Side-chain substitutions in a nanobody against a Streptomyces WXG100 protein

The starting design is a 122-residue nanobody (VHH) with no confidently modelled position on its target, a WXG100 family type VII secretion target from Streptomyces. All structures and binding outcomes here come from computation, not experiment.

Target sequence: MGSYNFDAAQILSQQLTQLEWKLKWLAGVRAQQRRALLGDETSDNWSGPKRHAFEQEFQRGQMALEQLAASAQQTKREVDKATAQARLQG

Starting design: QVQLQESGGGLVQAGGSLRLSCAASGTIFSDDLMGWYRQAPGKEREFVATINYPGDTIYADSVKGRFTISRDNAKNTVYLQMNSLKPEDTAVYYCAVWQYSGSSITDVTIYWGQGTQVTVSS

Computed backbone of the complex, before any changes:
């Protein structure tokens, strides 16, 4: 009969929380860099096809970060649920 | 709307210490990040440290072990304790709040303070 490893589960849950907020931080860093490159809405450093291509690549990166954060959140919920169920049985 | 007021900058000799403070006014949510950036003359603004509401931290490699970020959630104030200061730490230090809206991690508004000068003499 295998026993539930509560120490490993706690470490994994903490690591997933750390990953999620590091992804939040990285998404914000990328947003700041975009603003520095493009300026605010009243400045015009560049426009046209080059700006559109940059925006598309930027949005692809933000979407990837969002998907990773959602995956980390879901995995954390599953780990925490398993931990709670094991405590009830133990 | 978030407004930020930095304090604690100044002139210090190498090896010395300073403690920066940044008081935030306006609404701060528990998902918001608070942190510090710095900009030396002729260089791009660079990340120094950030802290989330529960107190987890990230540091730039150049300041790890020397700088400590902390947060007083009741006062919406973030601190940067800077020890073992080097001339390379000379910069204008900016407080920042990254305020997230909705459930998305990519829907962020960034508020900046006006900056406080830190000068480390050799």
């Amino acid at each position: 009969m295998g026993s539930y490893n509560f120490d490993a589960a706690q470490i994994l849950s903490q690591q997933l929380t750390q990953l999620e907020w590091k992804l939040k931080w990285l998404a914000g860093v990328r947003a700041q860099q975009r603003r520095a490159l493009l300026g605010d809405e009243t400045s015009d450093n560049w426009s046209g096809p080059k700006r559109h291509a940059f925006e598309q690549e930027f949005q692809r990166g933000q979407m990837a970060l969002e998907q990773l954060a959602a995956s980390a959140q879901q995995t954390k919920r599953e780990v925490d649920k398993a931990t709670a169920q094991a405590r009830l049985q133990g | 709307q978030v407004q930020l007021q930095e304090s604690g900058g100044g002139l210090v000799q190498a090896g010395g210490s300073l403690r920066l403070s940044c008081a935030a006014s306006g609404t701060i949510f528990s998902d918001d990040l608070m942190g510090w950036y710095r900009q030396a003359p002729g260089k791009e603004r660079e990340f120094v440290a950030t802290i989330n509401y529960p107190g987890d931290t990230i540091y730039a490699d150049s300041v790890k072990g020397r700088f400590t970020i902390s947060r007083d959630n009741a006062k919406n104030t973030v601190y940067l304790q800077m020890n073992s200061l080097k001339p390379e730490d000379t910069a204008v230090y900016y407080c920042a709040v990254w305020q997230y809206s909705g459930s998305s991690i990519t829907d962020v508004t960034i508020y900046w303070g006006q900056g406080t000068q830190v000068t480390v003499s050799s």

Residues are numbered sequentially along each chain, not by an antibody scheme. Substitutions are always in the binder, and each round is built on and compared with the running best, initially the starting design.

Round 1. Glutamate in place of Asp56 and glycine in place of Thr57, both in CDR2, with isoleucine in place of Thr106 in CDR3, lower the predicted affinity. Neither this variant nor its parent has a reliable pose, so contacts cannot explain the difference. The starting design remains the running best.

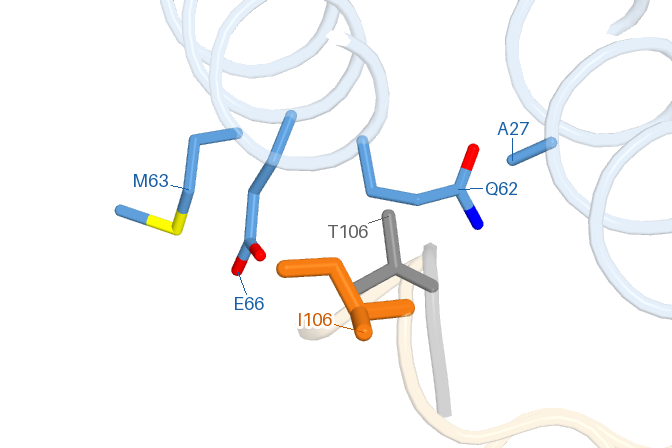
Isoleucine in place of Thr106 near target Ala27, Gln62, Met63 and Glu66, with the old side chain gray, the new one orange and target residues blue. Only one of the repeated predictions is pictured each time, with dashes for its possible hydrogen bonds; the discussion ignores those that don't recur across predictions.

Round 2. Leucine replaces Ile58 in CDR2, while CDR3 takes tryptophan in place of Tyr100, leucine in place of Ile105 and phenylalanine in place of Thr106. The variant scores below the running best. Added aromatic bulk and reshaped aliphatic side chains leave the placement uncertain, and all four substitutions are dropped.

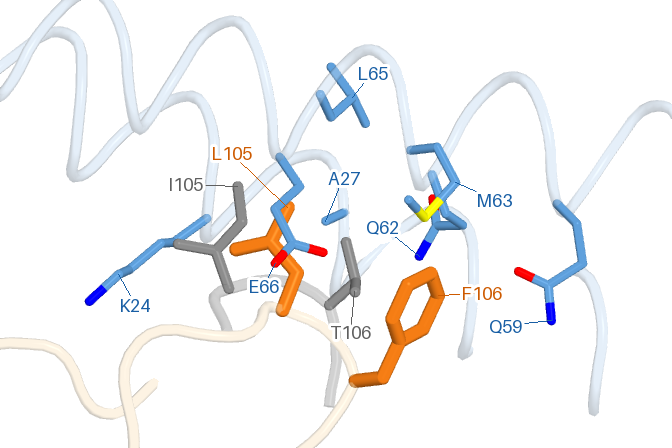
Leucine in place of Ile105 and phenylalanine in place of Thr106, with target residues including Lys24, Gln62, Leu65 and Glu66.

Round 3. With tyrosine in place of Ser104 in CDR3, predicted affinity is lower. The model again settles on no binding position, so the cost of the larger side chain has no structural explanation. Serine stays.

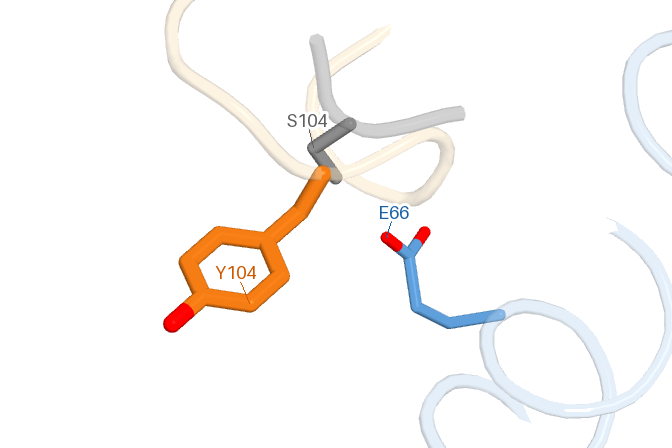
Tyrosine in place of Ser104, with target Glu66.

Round 4. Phenylalanine in place of Asp56 and leucine in place of Ile58 in CDR2, together with phenylalanine in place of Trp98 in CDR3, give a far higher predicted affinity. A well-defined pose appears on a helical face of the target. Phe56 rests against the target's Gln18 and Trp21, Leu58 against Lys22 and Trp25, and Phe98 against Gly28 and Val29.

Exchanging a carboxylate for an aromatic ring plausibly suits the exposed indole of Trp21, and the smaller ring at 98 may fit better where Gly28 leaves the helix surface open. No substitution is tested alone, so the credit is shared. This variant becomes the running best.

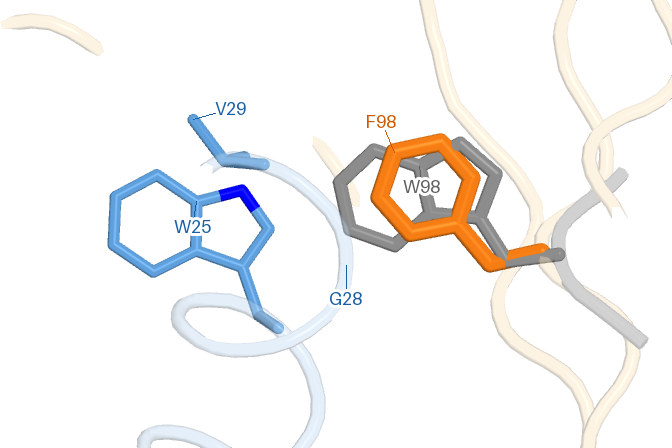
Phenylalanine in place of Trp98, with target Trp25, Gly28 and Val29.

Round 5. Tyrosine in place of Ser104, now on the new background, scores far below the running best. The serine hydrogen-bonds to the target's Glu66, whereas the tyrosine only leans against it. A short hydroxyl side chain seems well matched to this carboxylate, and tyrosine probably carries its own hydroxyl too far out. Ser104 is retained.

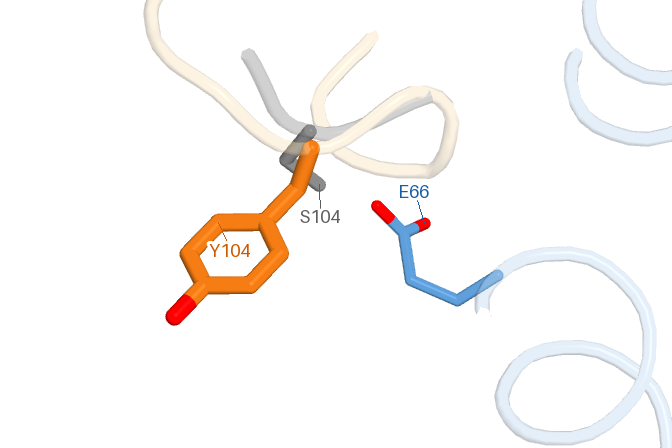
Tyrosine in place of Ser104, beside Glu66 of the target.

Round 6. The substitutions are serine in place of Asp31 in CDR1, threonine in place of Tyr53 and glycine in place of Pro54 in CDR2, and threonine in place of Ile110 in CDR3. Predicted affinity is higher. Residue 31 keeps its backbone hydrogen bond to the target's Lys24, and residues 53 and 54 make no lasting target contact before or after. Thr110 touches the target's Gln32 as isoleucine did, and adds a hydrogen bond to it. Pairing a hydroxyl with that amide may help, although its share cannot be separated from the rest. All four are carried forward.

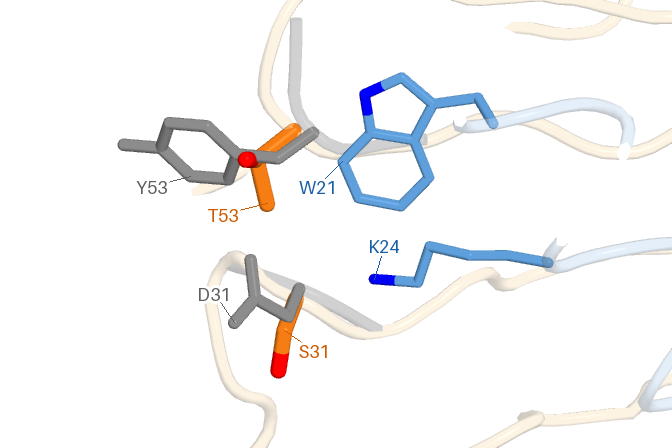
Serine in place of Asp31 and threonine in place of Tyr53, with target Trp21 and Lys24.

Round 7. Methionine in place of Phe56 in CDR2, with asparagine in place of Ser104 and serine in place of Val108 in CDR3, makes the predicted affinity far lower. The pose becomes unreliable. In the running best, Phe56 covers the target's Gln18 and Trp21, Ser104 bonds to Glu66, and Val108 lies over Gly28. Disturbing three separate contacts may be more than the interface tolerates, and the variant is discarded.

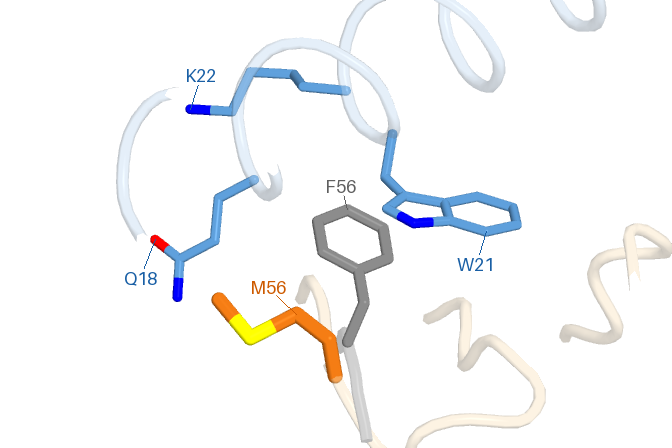
Methionine in place of Phe56, laid onto the earlier design's pose, with target Gln18, Trp21 and Lys22.

Round 8. A variant with lysine in place of Ser31 (CDR1), tyrosine in place of Asn52 (CDR2) and serine in place of Phe98 (CDR3) scores far below the running best. The binder shifts on the target. Residue 31 loses its backbone bond to Lys24, Tyr52 reaches Trp25 as well as Trp21, and Ser98 bonds to Gln32 instead of covering Gly28 and Val29. The binder's Leu33 leaves both target tryptophans for Gly28, Val29 and Gln32, and its framework Phe47 loses Trp25. The new contacts apparently do not repay the lost nonpolar packing, so none of the three is kept.

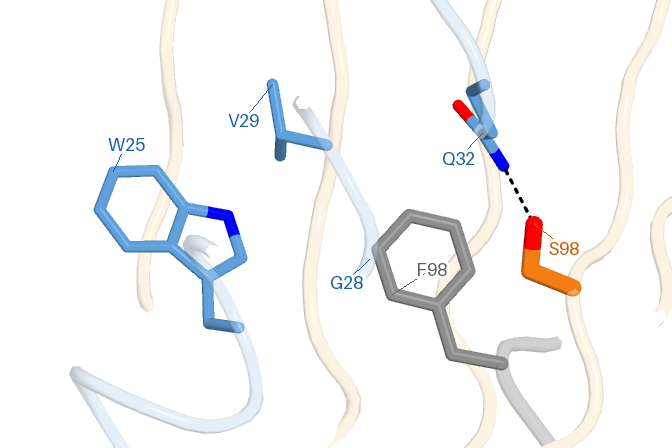
Serine in place of Phe98, with target Trp25, Gly28, Val29 and Gln32.

Round 9. Isoleucine takes the place of Leu33 in CDR1, methionine that of Phe56, and isoleucine that of Thr110. Predicted affinity is lower. Ile33 keeps the target's Trp21 and Trp25 and adds Lys24, and the binder's Thr50 and Leu58 gain contact with Trp21. Met56, however, touches Thr17 and Gln18 rather than Trp21, and Ile110 cannot hydrogen-bond to Gln32. Losing the aromatic pairing or the polar bond could outweigh these gains. The running best is unchanged.

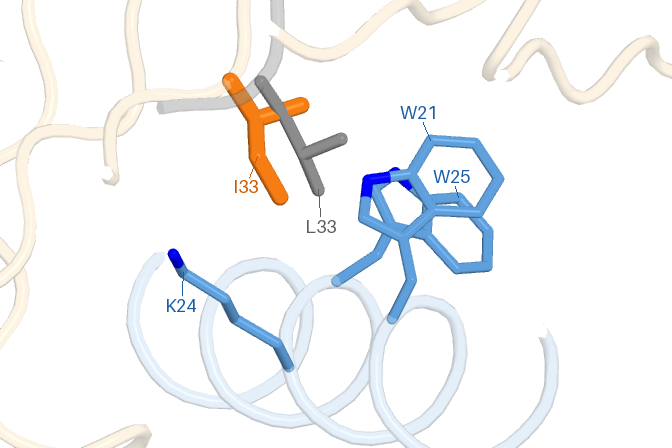
Isoleucine in place of Leu33, with target Trp21, Lys24 and Trp25.

Round 10. Serine in place of Phe29 in CDR1 scores above the running best. Neither side chain makes a persistent contact with the target, so the interface offers no direct explanation. An effect on the shape of the loop is possible. Ser29 joins the running best.

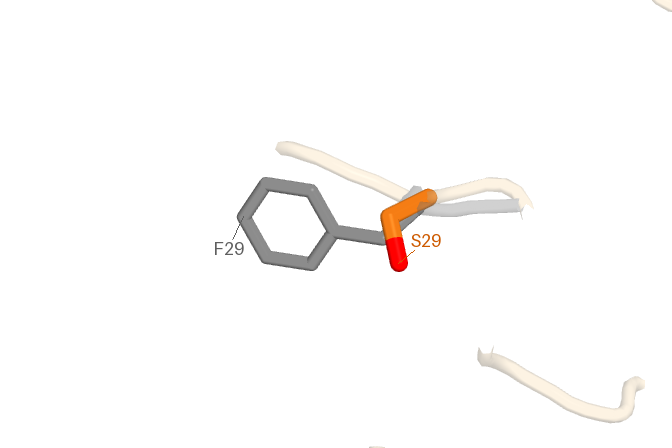
Serine in place of Phe29, with no target residue close enough to be drawn.

Round 11. When glutamine stands in place of Ile105 in CDR3, predicted affinity is far lower. The isoleucine nestles among the target's Leu23, Lys24, Ala27, Leu65, Glu66 and Ala69, bridging two helical segments, and its backbone hydrogen-bonds to Glu66. With glutamine, no dependable pose remains. This largely nonpolar site probably gives an amide too few partners to make up for the water it sheds. Ile105 stays.

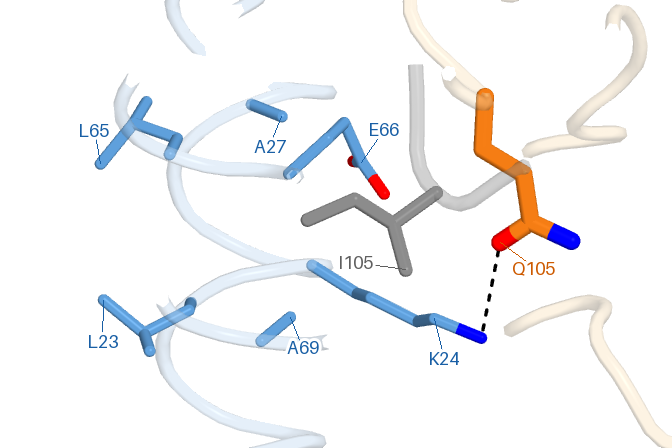
Glutamine in place of Ile105, with target Leu23, Lys24, Ala27, Leu65, Glu66 and Ala69.

Round 12. Leucine in place of Thr106 in CDR3 leaves the predicted affinity about the same. Both residues lie against the target's Gln62 and Glu66, but the leucine variant lacks the threonine's side-chain and backbone hydrogen bonds to Glu66, and also the backbone bond from Ile105. The larger nonpolar surface may compensate, which suggests that these bonds are replaceable. With no gain, Thr106 is kept.

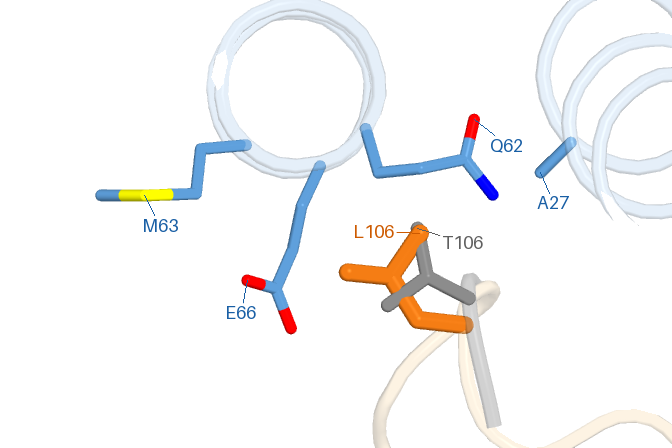
Leucine in place of Thr106, with target Ala27, Gln62, Met63 and Glu66.

Round 13. Aspartate in place of Asn52, isoleucine in place of Leu58 and arginine in place of Tyr100 together score far below the running best. The model can no longer place the binder with confidence. Previously, Asn52 touched the target's Trp21, Leu58 lay on Lys22 and Trp25, and Tyr100 packed against Lys24 while bonding to its backbone. A negative charge beside an indole, a positive charge beside a lysine and altered branching at 58 could each contribute. None is adopted.

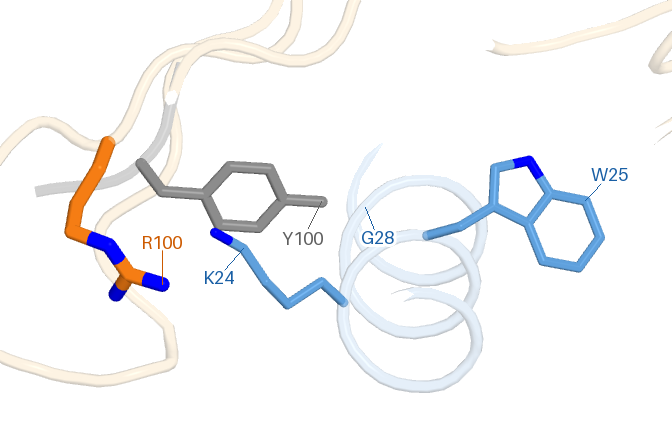
Arginine in place of Tyr100, laid onto the earlier design's pose, with target Lys24, Trp25 and Gly28.

Round 14. Predicted affinity with tyrosine alone in place of Asn52 is lower. Both side chains contact the target's Trp21, so the contacts do not account for the drop. The ring may crowd a space that suits the smaller amide. The result suggests that Tyr52 bears part of the loss in round 8, and asparagine is retained.

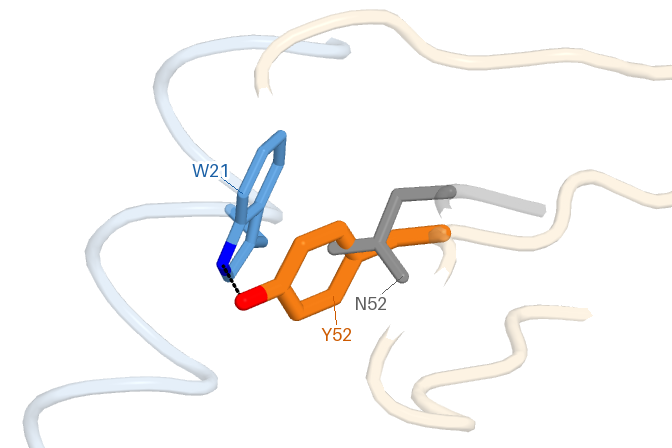
Tyrosine in place of Asn52, with target Trp21.

Round 15. Aspartate replaces both Ser31 and Phe56, tryptophan replaces Tyr100, and leucine replaces Ile105. The variant scores far below the running best and has no trustworthy pose. Asp56 removes the ring that now rests on the target's Gln18, Trp21 and Lys22, Trp100 lacks the hydroxyl available for bonding to the Lys24 backbone, and Leu105 reshapes the side chain between the helices. Asp31 supported the backbone bond to Lys24 in an earlier design, making it a less likely cause. All four are dropped.

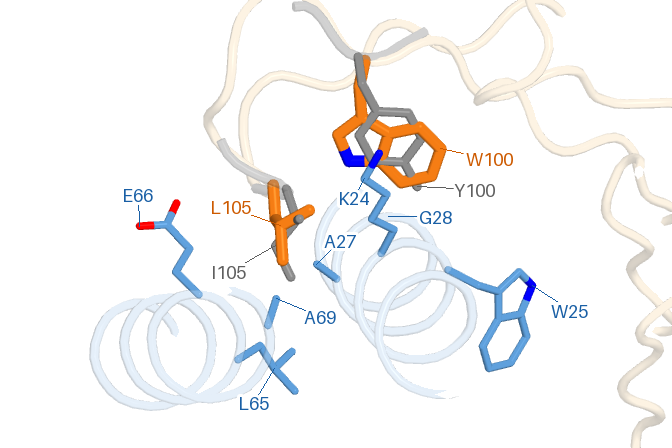
Leucine in place of Ile105 and tryptophan in place of Tyr100, with target residues including Lys24, Trp25, Ala27, Leu65 and Glu66.

Round 16. Phenylalanine in place of Leu33, threonine in place of Ile105 and proline in place of Thr106 yield a far lower predicted affinity. Phe33 keeps both target tryptophans and adds Lys24, but Thr105 leaves the isoleucine's site and only grazes Gln59, Met63 and Glu66. Pro106, which has no backbone NH to donate, sits on Gln62 and Met63 without bonding to Glu66.

The binder's Tyr100 gains contact with Gly28, including a bond to its backbone, and Val108 gains Ala31. Meanwhile Ser31 loses its bond to Lys24, framework Tyr37 its bond to Trp25, and Phe56 its contact with Gln18. Displacement of the CDR3 anchor is a plausible cause of the decline, and the running best stands.

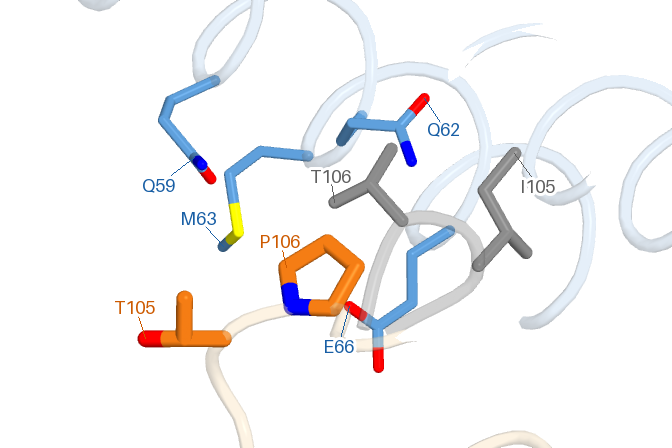
Threonine in place of Ile105 and proline in place of Thr106, with the old binder laid onto the new pose beside target Gln59, Gln62, Met63 and Glu66.

Round 17. With isoleucine in place of Ser31, tyrosine in place of Phe56 and alanine in place of Ser104, the design scores far below the running best. Its placement becomes uncertain. Alanine cannot form the serine's hydrogen bond to the target's Glu66, tyrosine adds a polar group to the ring on Gln18, Trp21 and Lys22, and isoleucine adds bulk where the backbone bonds to Lys24. Their effects cannot be separated, and none is kept.

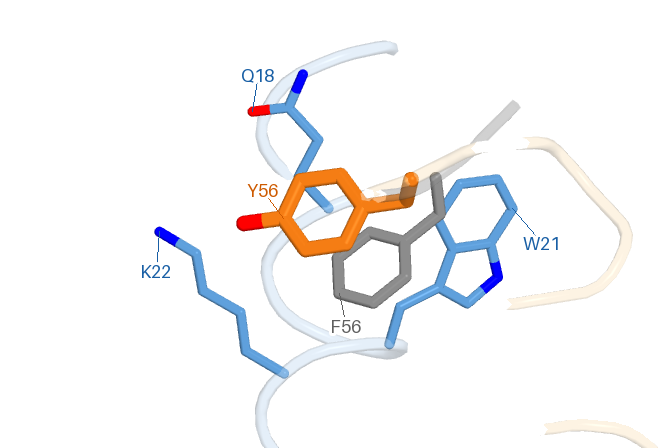
Tyrosine in place of Phe56, with target Gln18, Trp21 and Lys22.

The best design overall is the one from round 10, with a confidently modelled interface and a predicted affinity far higher than that of the start. It carries Ser29, Ser31, Thr53, Gly54, Phe56, Leu58, Phe98 and Thr110.

Final design: QVQLQESGGGLVQAGGSLRLSCAASGTISSSDLMGWYRQAPGKEREFVATINTGGFTLYADSVKGRFTISRDNAKNTVYLQMNSLKPEDTAVYYCAVFQYSGSSITDVTTYWGQGTQVTVSS

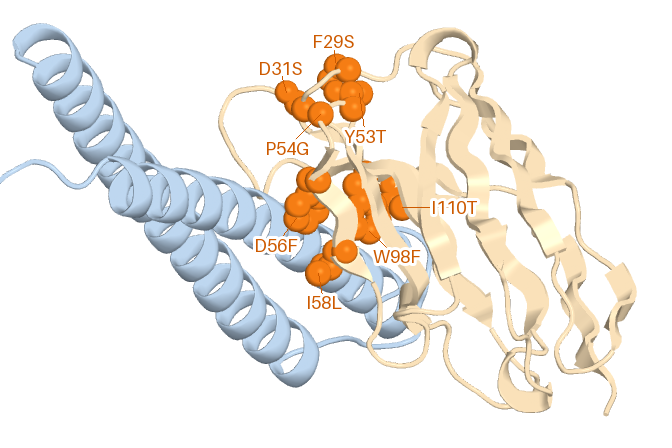
The whole final complex, with the target pale blue, the binder pale orange and the side chains that differ from the start as orange spheres.

The predictions favor a binder that covers the target's Trp21 and Trp25 with mostly nonpolar side chains. Phe56, Leu58 and Leu33 do this, supported by a small neutral Asn52, by Thr50, and by framework Phe47 and Tyr37, the last hydrogen-bonding to Trp25. Along the same helix, Phe98 covers Gly28 and Val29, Val108 lies over Gly28, and Tyr100 and the backbone of Ser31 hold Lys24. Framework Trp112 bonds to Gln32, whereas the bond from Thr110 does not persist in the final model.

In CDR3, the clearest predicted needs are a hydrophobic residue at 105, with isoleucine filling the site around the target's Leu23, Ala27, Leu65 and Ala69, and a small hydrogen-bond donor at 104 facing Glu66. Position 106 accepts threonine or leucine, and serine is favored over phenylalanine at 29, away from the interface. Single substitutions argue against glutamine at 105 and tyrosine at 104 or 52. Less directly, combined substitutions argue against replacing the phenylalanines at 56 and 98, or introducing charge at 52 and 100.